Mutations in a minibinder against NADH-quinone oxidoreductase subunit C

The binder covered a surface of bacterial NADH-quinone oxidoreductase subunit C made up of several strands, a helix and long loops running to the C-terminus. The 66-residue binder laid its second helix mainly along the loops and its third across the strands, while its first reached the target's tail.

Target sequence: MTEREIFDVLKDKFVDRVIDFNENVDPWIRVRADAIADVAEYLHDDDQMKFESLMCLSGVDFPEHLTVVYHLYSTPNAQKVTLKVEVEREDPHIPTVENVWHVANWHERETYDMFGIVFDGHSDPRRILCPDDWQGFPLRKDYEVQKYYHGIRVEV

Starting binder: MTQEEVRQEVYKIVRRVKRKYGSRPSNEIIFLYYVAMYYKFVKYFPEGEEEKLLMIIKQARMDEFN

Computed backbone of the complex, before any changes:
């Protein structure tokens, strides 16, 4: 199925919990946070979907909200889809999908590290990359550049 | 820079990290380079599409580390 066709199926099944389709060069489906776990399970398990692969899960910071982005692939059906879920900047919560794709476990921990988005029901929601004494969420747009110290020079 | 040129530069940096720290750098090293690469290259991605850079960085880590 095309990404448009996948959206049409999701919209029919989930109604208002699947919000809209963005038809760009890289299209995406906008899904409500309260539906993402159900939508993810359907995309993984349904015979016409078979999205066994979570290629990436990451965050984006917008002025009015944060967004979680899911890049999915189905090898059996040779199809892809991108999901985007908007969450509040001040209280960013979204259900975990770690029981759908095991790799989501570490993607969600890194997304918390970088953006402060809390994945409800995650089995181990602790910081994974950030040092224990690190303050704030470094990929948020209002984050101030920190010094590199502890004797480590970062050359990029 | 194009997004493909950014991809090439990210892989160069990650390979340099691998040569300096080995194929299993500490989480602190991974973190510091991840943040530094993000802020170096994010200006080459349209606003609201920054996740494409995160995909590149994560893929380079998966290819070169472990």
């Amino acid at each position: 199925m095309t990404e448009r066709e996948i959206f049409d199926v999701l919209k029919d099944k989930f109604v208002d919990r699947v919000i809209d389709f963005n038809e760009n060069v890289d299209p995406w489906i906008r899904v409500r946070a309260d539906a993402i776990a159900d939508v993810a399970e359907y995309l993984h398990d349904d015979d016409q979907m078979k999205f066994e692969s979570l290629m990436c899960l990451s965050g984006v910071d917008f002025p009015e909200h944060l967004t979680v982005v899911y890049h999915l692939y189905s090898t059996p059906n040779a199809q892809k889809v991108t999901l985007k879920v908007e969450v509040e900047r001040e209280d960013p919560h979204i259900p975990t999908v770690e029981n759908v794709w095991h790799v989501a476990n570490w993607h969600e921990r890194e997304t918390y590290d970088m953006f402060g988005i809390v994945f409800d029901g995650h089995s181990d929601p602790r910081r994974i990359l950030c040092p224990d004494d690190w303050q704030g969420f470094p990929l948020r747009k209002d984050y101030e550049v920190q010094k590199y110290y502890h004797g480590i020079r970062v050359e990029v | 820079m194009t997004q493909e040129e950014v991809r090439q530069e990210v892989y160069k940096i990650v390979r340099r990290v691998k040569r300096k720290y080995g194929s299993r750098p500490s989480n602190e090293i991974i973190f510091l380079y991840y943040v530094a690469m993000y802020y170096k290259f994010v200006k080459y991605f349209p606003e609201g599409e920054e996740e494409k850079l995160l995909m590149i960085i994560k893929q380079a880590r998966m290819d070169e580390f472990n």

All structures and effects on binding described here were computed, not measured. Each step mutated the template, meaning the best binder up to that point, and was judged against it.

Step 1. Phe31Tyr added a hydroxyl to a helix 2 ring that lay among target Met114, Leu129, Cys130, Pro131, Trp134 and Pro138. With it in place, the binder was predicted to bind less well. Tyrosine kept those neighbours and hydrogen-bonded to Trp134, but that bond may not have repaid the cost of burying a polar group in a largely nonpolar pocket.

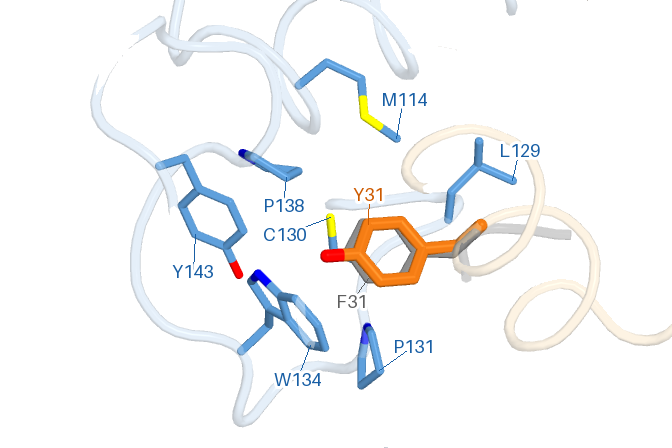
Phe31Tyr among target Met114, Leu129, Pro131, Trp134 and Pro138, with the old side chain gray, the new one orange and target residues blue. The close-ups each come from a single predicted structure, whose polar contacts are dashed; the description keeps to bonds found in a majority of the models.

Step 2. Ile13Leu changed a helix 1 residue resting on target Val156. The modelled binder was neither tighter nor looser, and the template stayed. Leucine made the same contact, suggesting that either branching pattern could cover this valine.

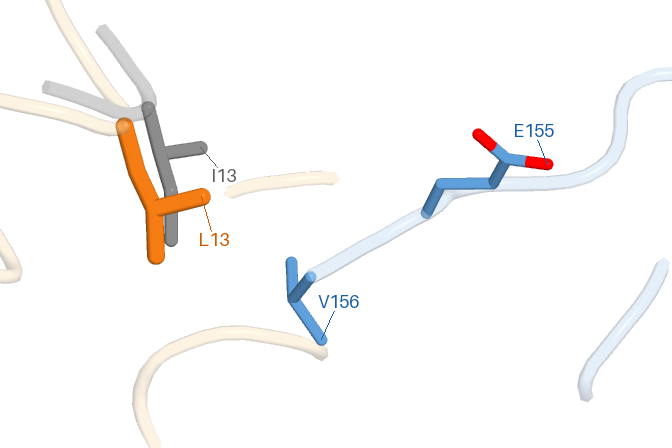
Ile13Leu beside target Glu155 and Val156.

Step 3. Leu54Phe enlarged a helix 3 side chain touching target Ser58, Phe115 and Leu139. In the prediction, it fell far short of the template. The ring still reached Ser58 and Leu139 but lost Phe115, and was probably too bulky to settle into the space.

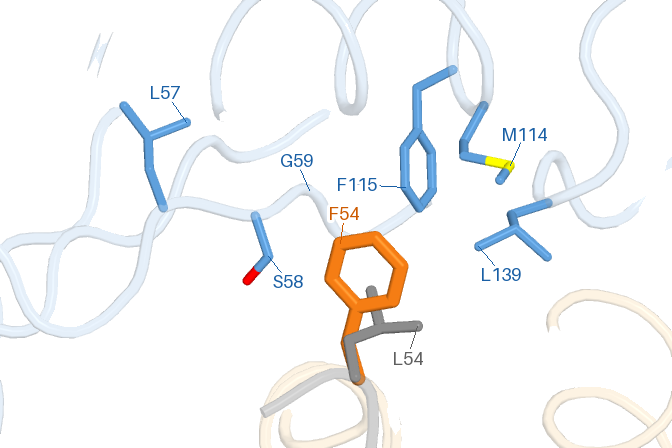
Leu54Phe near target Ser58, Phe115 and Leu139.

Step 4. Glu51Leu replaced a helix 3 glutamate that lay against target Val60 and Val69 and formed a salt bridge with target Lys84. The computed interface became much weaker. Leucine kept both valine contacts but offered nothing polar to that lysine or to nearby target His71, a likely drawback.

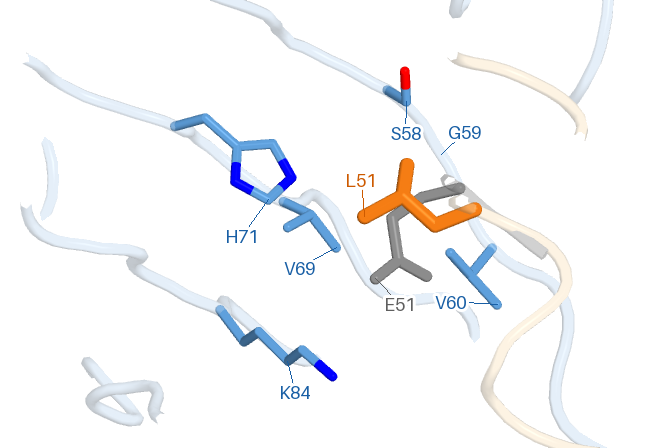
Glu51Leu with target Val60, Val69, His71 and Lys84.

Step 5. Glu28Gln removed the charge from a helix 2 residue touching target Ile152. Predicted affinity held about steady, so the template was retained. Glutamine kept Ile152 and also reached target Tyr149, and the charge seemed to matter little here.

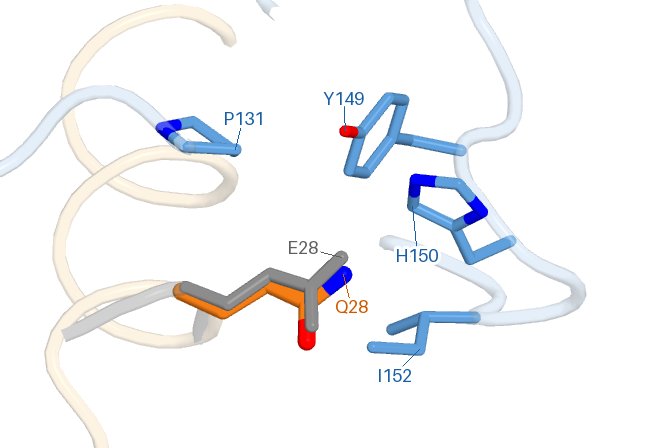
Glu28Gln near target Tyr149, His150 and Ile152.

Step 6. Leu54Asp put a short acid in place of the leucine that contacted target Ser58, Phe115 and Leu139. Computed binding was higher, and this design became the template. Aspartate gave up Phe115 and Leu139 but hydrogen-bonded to Ser58, while binder Tyr34 picked up Leu139. Taken with the phenylalanine result, this suggested that the site preferred a compact polar partner for the serine to hydrophobic bulk.

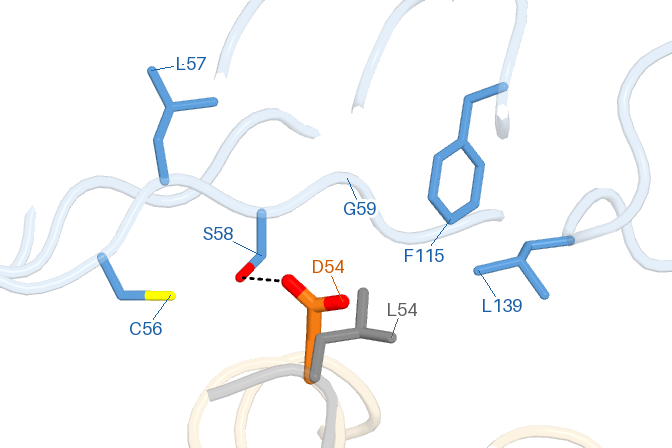
Leu54Asp beside target Ser58, Phe115 and Leu139.

Step 7. Tyr38Ile exchanged a helix 2 ring lying on target Leu139 for a branched aliphatic group. The resulting binder was expected to bind less well. Isoleucine still touched Leu139, so the contacts did not explain the loss, though a broad ring may cover that leucine better.

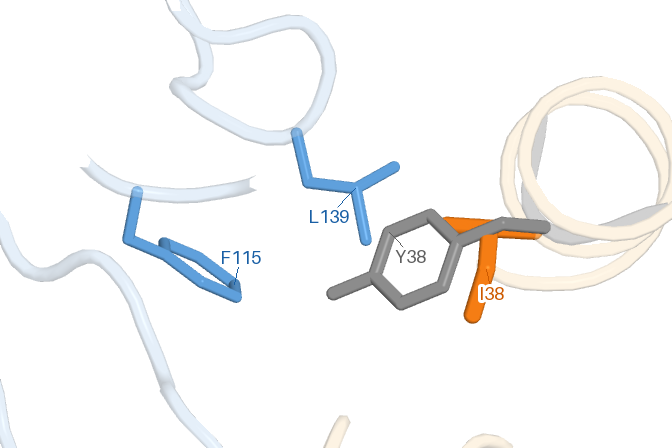
Tyr38Ile near target Phe115 and Leu139.

Step 8. Glu51Phe replaced the glutamate, which in this template touched target Val69 and paired with target Lys84. The model indicated a looser binder. Phenylalanine lay against target Val60, Val69, His71 and Lys84, yet formed no polar bond. As with leucine, nonpolar contact appeared to be a poor substitute for an acid.

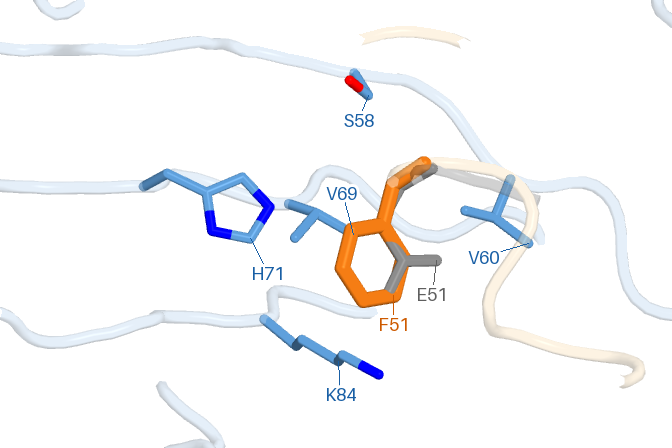
Glu51Phe among target Val60, Val69, His71 and Lys84.

Step 9. Tyr34His shrank a helix 2 ring that spanned target Met114, Leu129 and Leu139. It underperformed the template in the calculation. Histidine retained only Met114, presumably being too short and polar to bridge this hydrophobic patch.

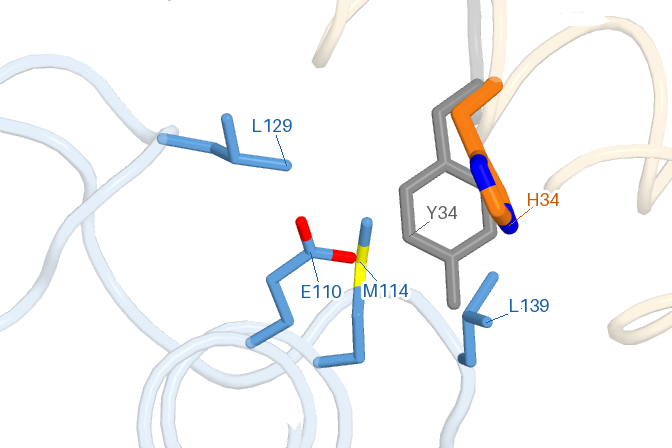
Tyr34His with target Met114, Leu129 and Leu139.

Step 10. Ile30Leu moved the branch point of a helix 2 side chain resting on target Leu129. The interface was predicted to weaken. Leucine touched the same residue, leaving no clear explanation beyond a possible difference in fit.

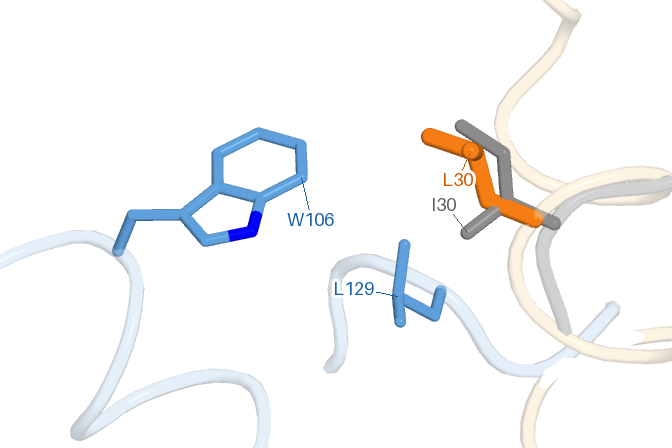
Ile30Leu near target Trp106 and Leu129.

Step 11. Arg61Met removed the helix 3 charge that formed a salt bridge with target Glu110. Expected affinity fell sharply. Methionine found no lasting partner, and binder Ile30 and Tyr34 both lost target Leu129. Although Tyr34 now hydrogen-bonded to Glu110, this apparently could not replace the ion pair, which may also have steadied the neighbouring packing.

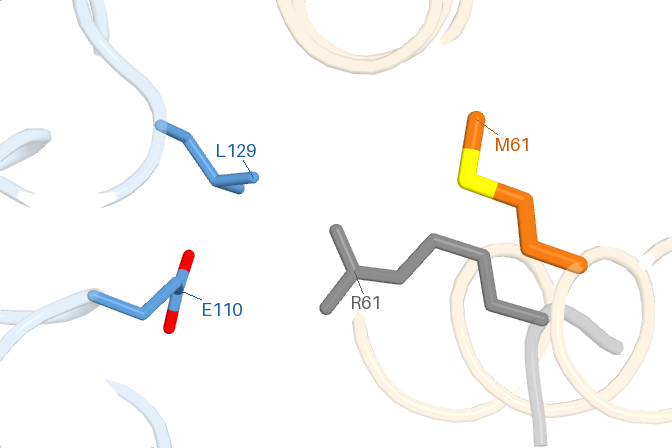
Arg61Met with target Glu110 and Leu129.

Step 12. Leu32Pro altered a helix 2 residue lying against target Ile152 and Val154. Modelled binding was essentially unchanged, and the template stood. Proline kept both contacts, and binder Tyr39 gained packing on target Pro138 and Leu139. Proline usually strains a helix, but the retained contacts may explain its tolerance here.

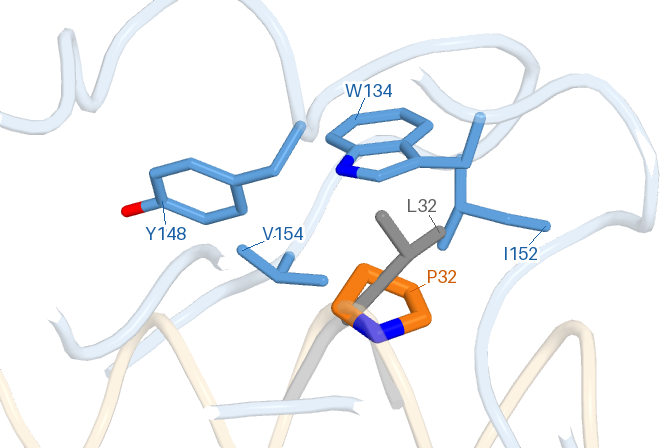
Leu32Pro beside target Ile152 and Val154.

Step 13. Lys58His replaced a helix 3 lysine that touched target Cys56 and hydrogen-bonded to the backbone of target Leu57. With this mutation, predicted binding was poorer. Histidine kept Cys56, met target Trp106 and hydrogen-bonded to target Glu110, but lost the backbone bond. The long, flexible, charged lysine was probably better suited to reaching that strand.

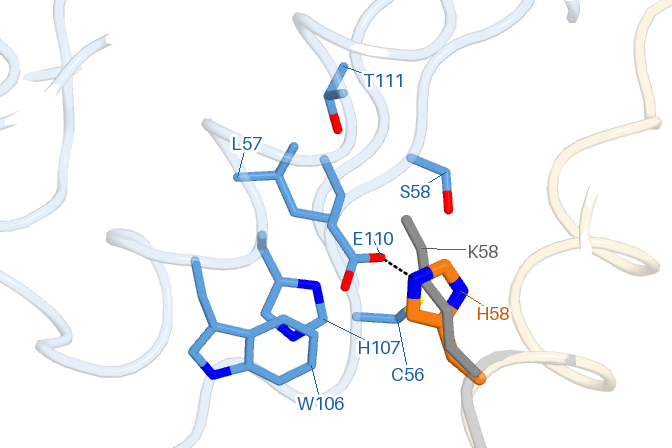
Lys58His among target Cys56, Leu57, Trp106 and Glu110.

Step 14. Glu51Asp shortened the acid that touched target Val69 and paired with target Lys84. The prediction was a tighter binder, which became the new template. Aspartate kept Val69 and traded the salt bridge for a hydrogen bond to target His71. In helix 2, binder Glu28 and Leu32 gained target Tyr149, and binder Val35 gained target Val145. Across the variants at position 51, an acid seemed to matter more than the Lys84 pairing itself, and the shorter one may have let the binder seat better.

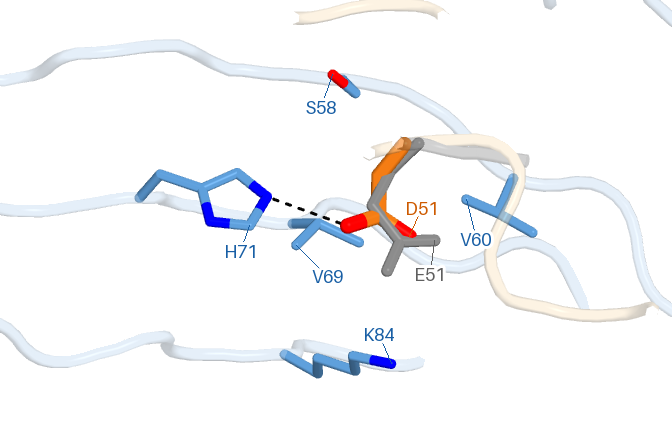
Glu51Asp with target Val69, His71 and Lys84.

Step 15. Lys58His was tried on the template carrying Glu51Asp/Leu54Asp, where the lysine's only steady contact was its bond to the backbone of target Leu57. It lagged far behind the template in the prediction. Histidine touched target Cys56 and His107 and bonded to target Glu110, again without the Leu57 bond. Binder Glu28 also lost target Tyr149 and His150, and binder Val35 lost target Met114, which may account for the larger drop.

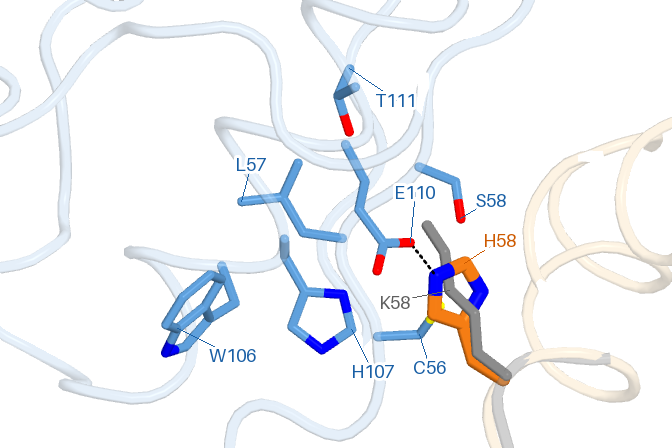
Lys58His among target Cys56, Leu57, His107 and Glu110.

Step 16. Arg16Lys changed a helix 1 residue that only grazed target Glu155 and Val156. The computed interface was neither stronger nor weaker, and the template was kept. Lysine made no persistent contact, so there had probably been little to lose.

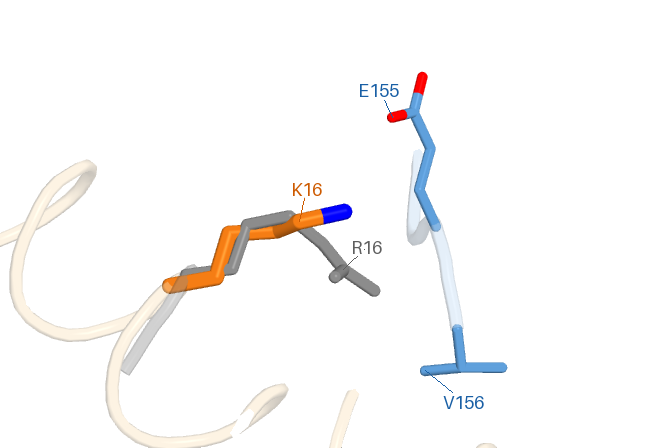
Arg16Lys near target Glu155 and Val156.

The best design overall was that of step 14, carrying Glu51Asp/Leu54Asp. It was predicted to bind far better than the starting binder, and its interface was modelled with confidence.

Final binder: MTQEEVRQEVYKIVRRVKRKYGSRPSNEIIFLYYVAMYYKFVKYFPEGEEDKLDMIIKQARMDEFN

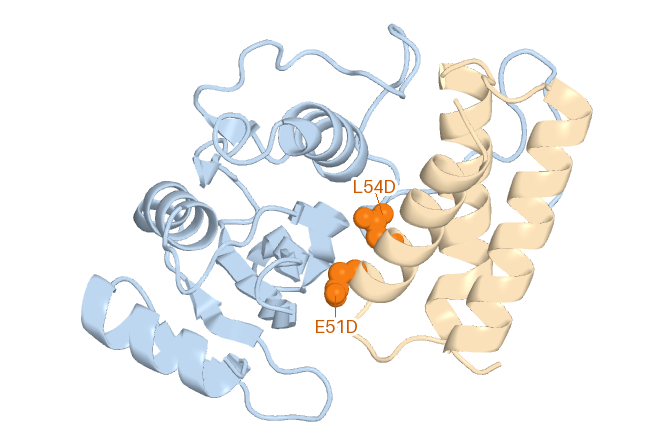
The final complex, with the target pale blue, the binder pale orange and the side chains that differ from the start as orange spheres.

Along helix 2, the predictions favored hydrophobic coverage of target Met114, Leu129 and Leu139. That meant phenylalanine rather than tyrosine at binder position 31, tyrosines at 34 and 38, and isoleucine at 30. Binder positions 13, 16, 28 and 32, facing the target's C-terminal stretch, each tolerated the one substitution tried, without gain.

Along helix 3, they favored polar side chains of the appropriate length. Short acids suited binder positions 51 and 54, bonding to target His71 and Ser58, while long basic residues suited 58 and 61, with lysine reaching the target Leu57 backbone and arginine pairing with target Glu110. The changes to avoid, by these predictions, were a hydrophobic residue at 51, a bulky ring at 54, histidine at 34 or 58, and loss of the charge at 61.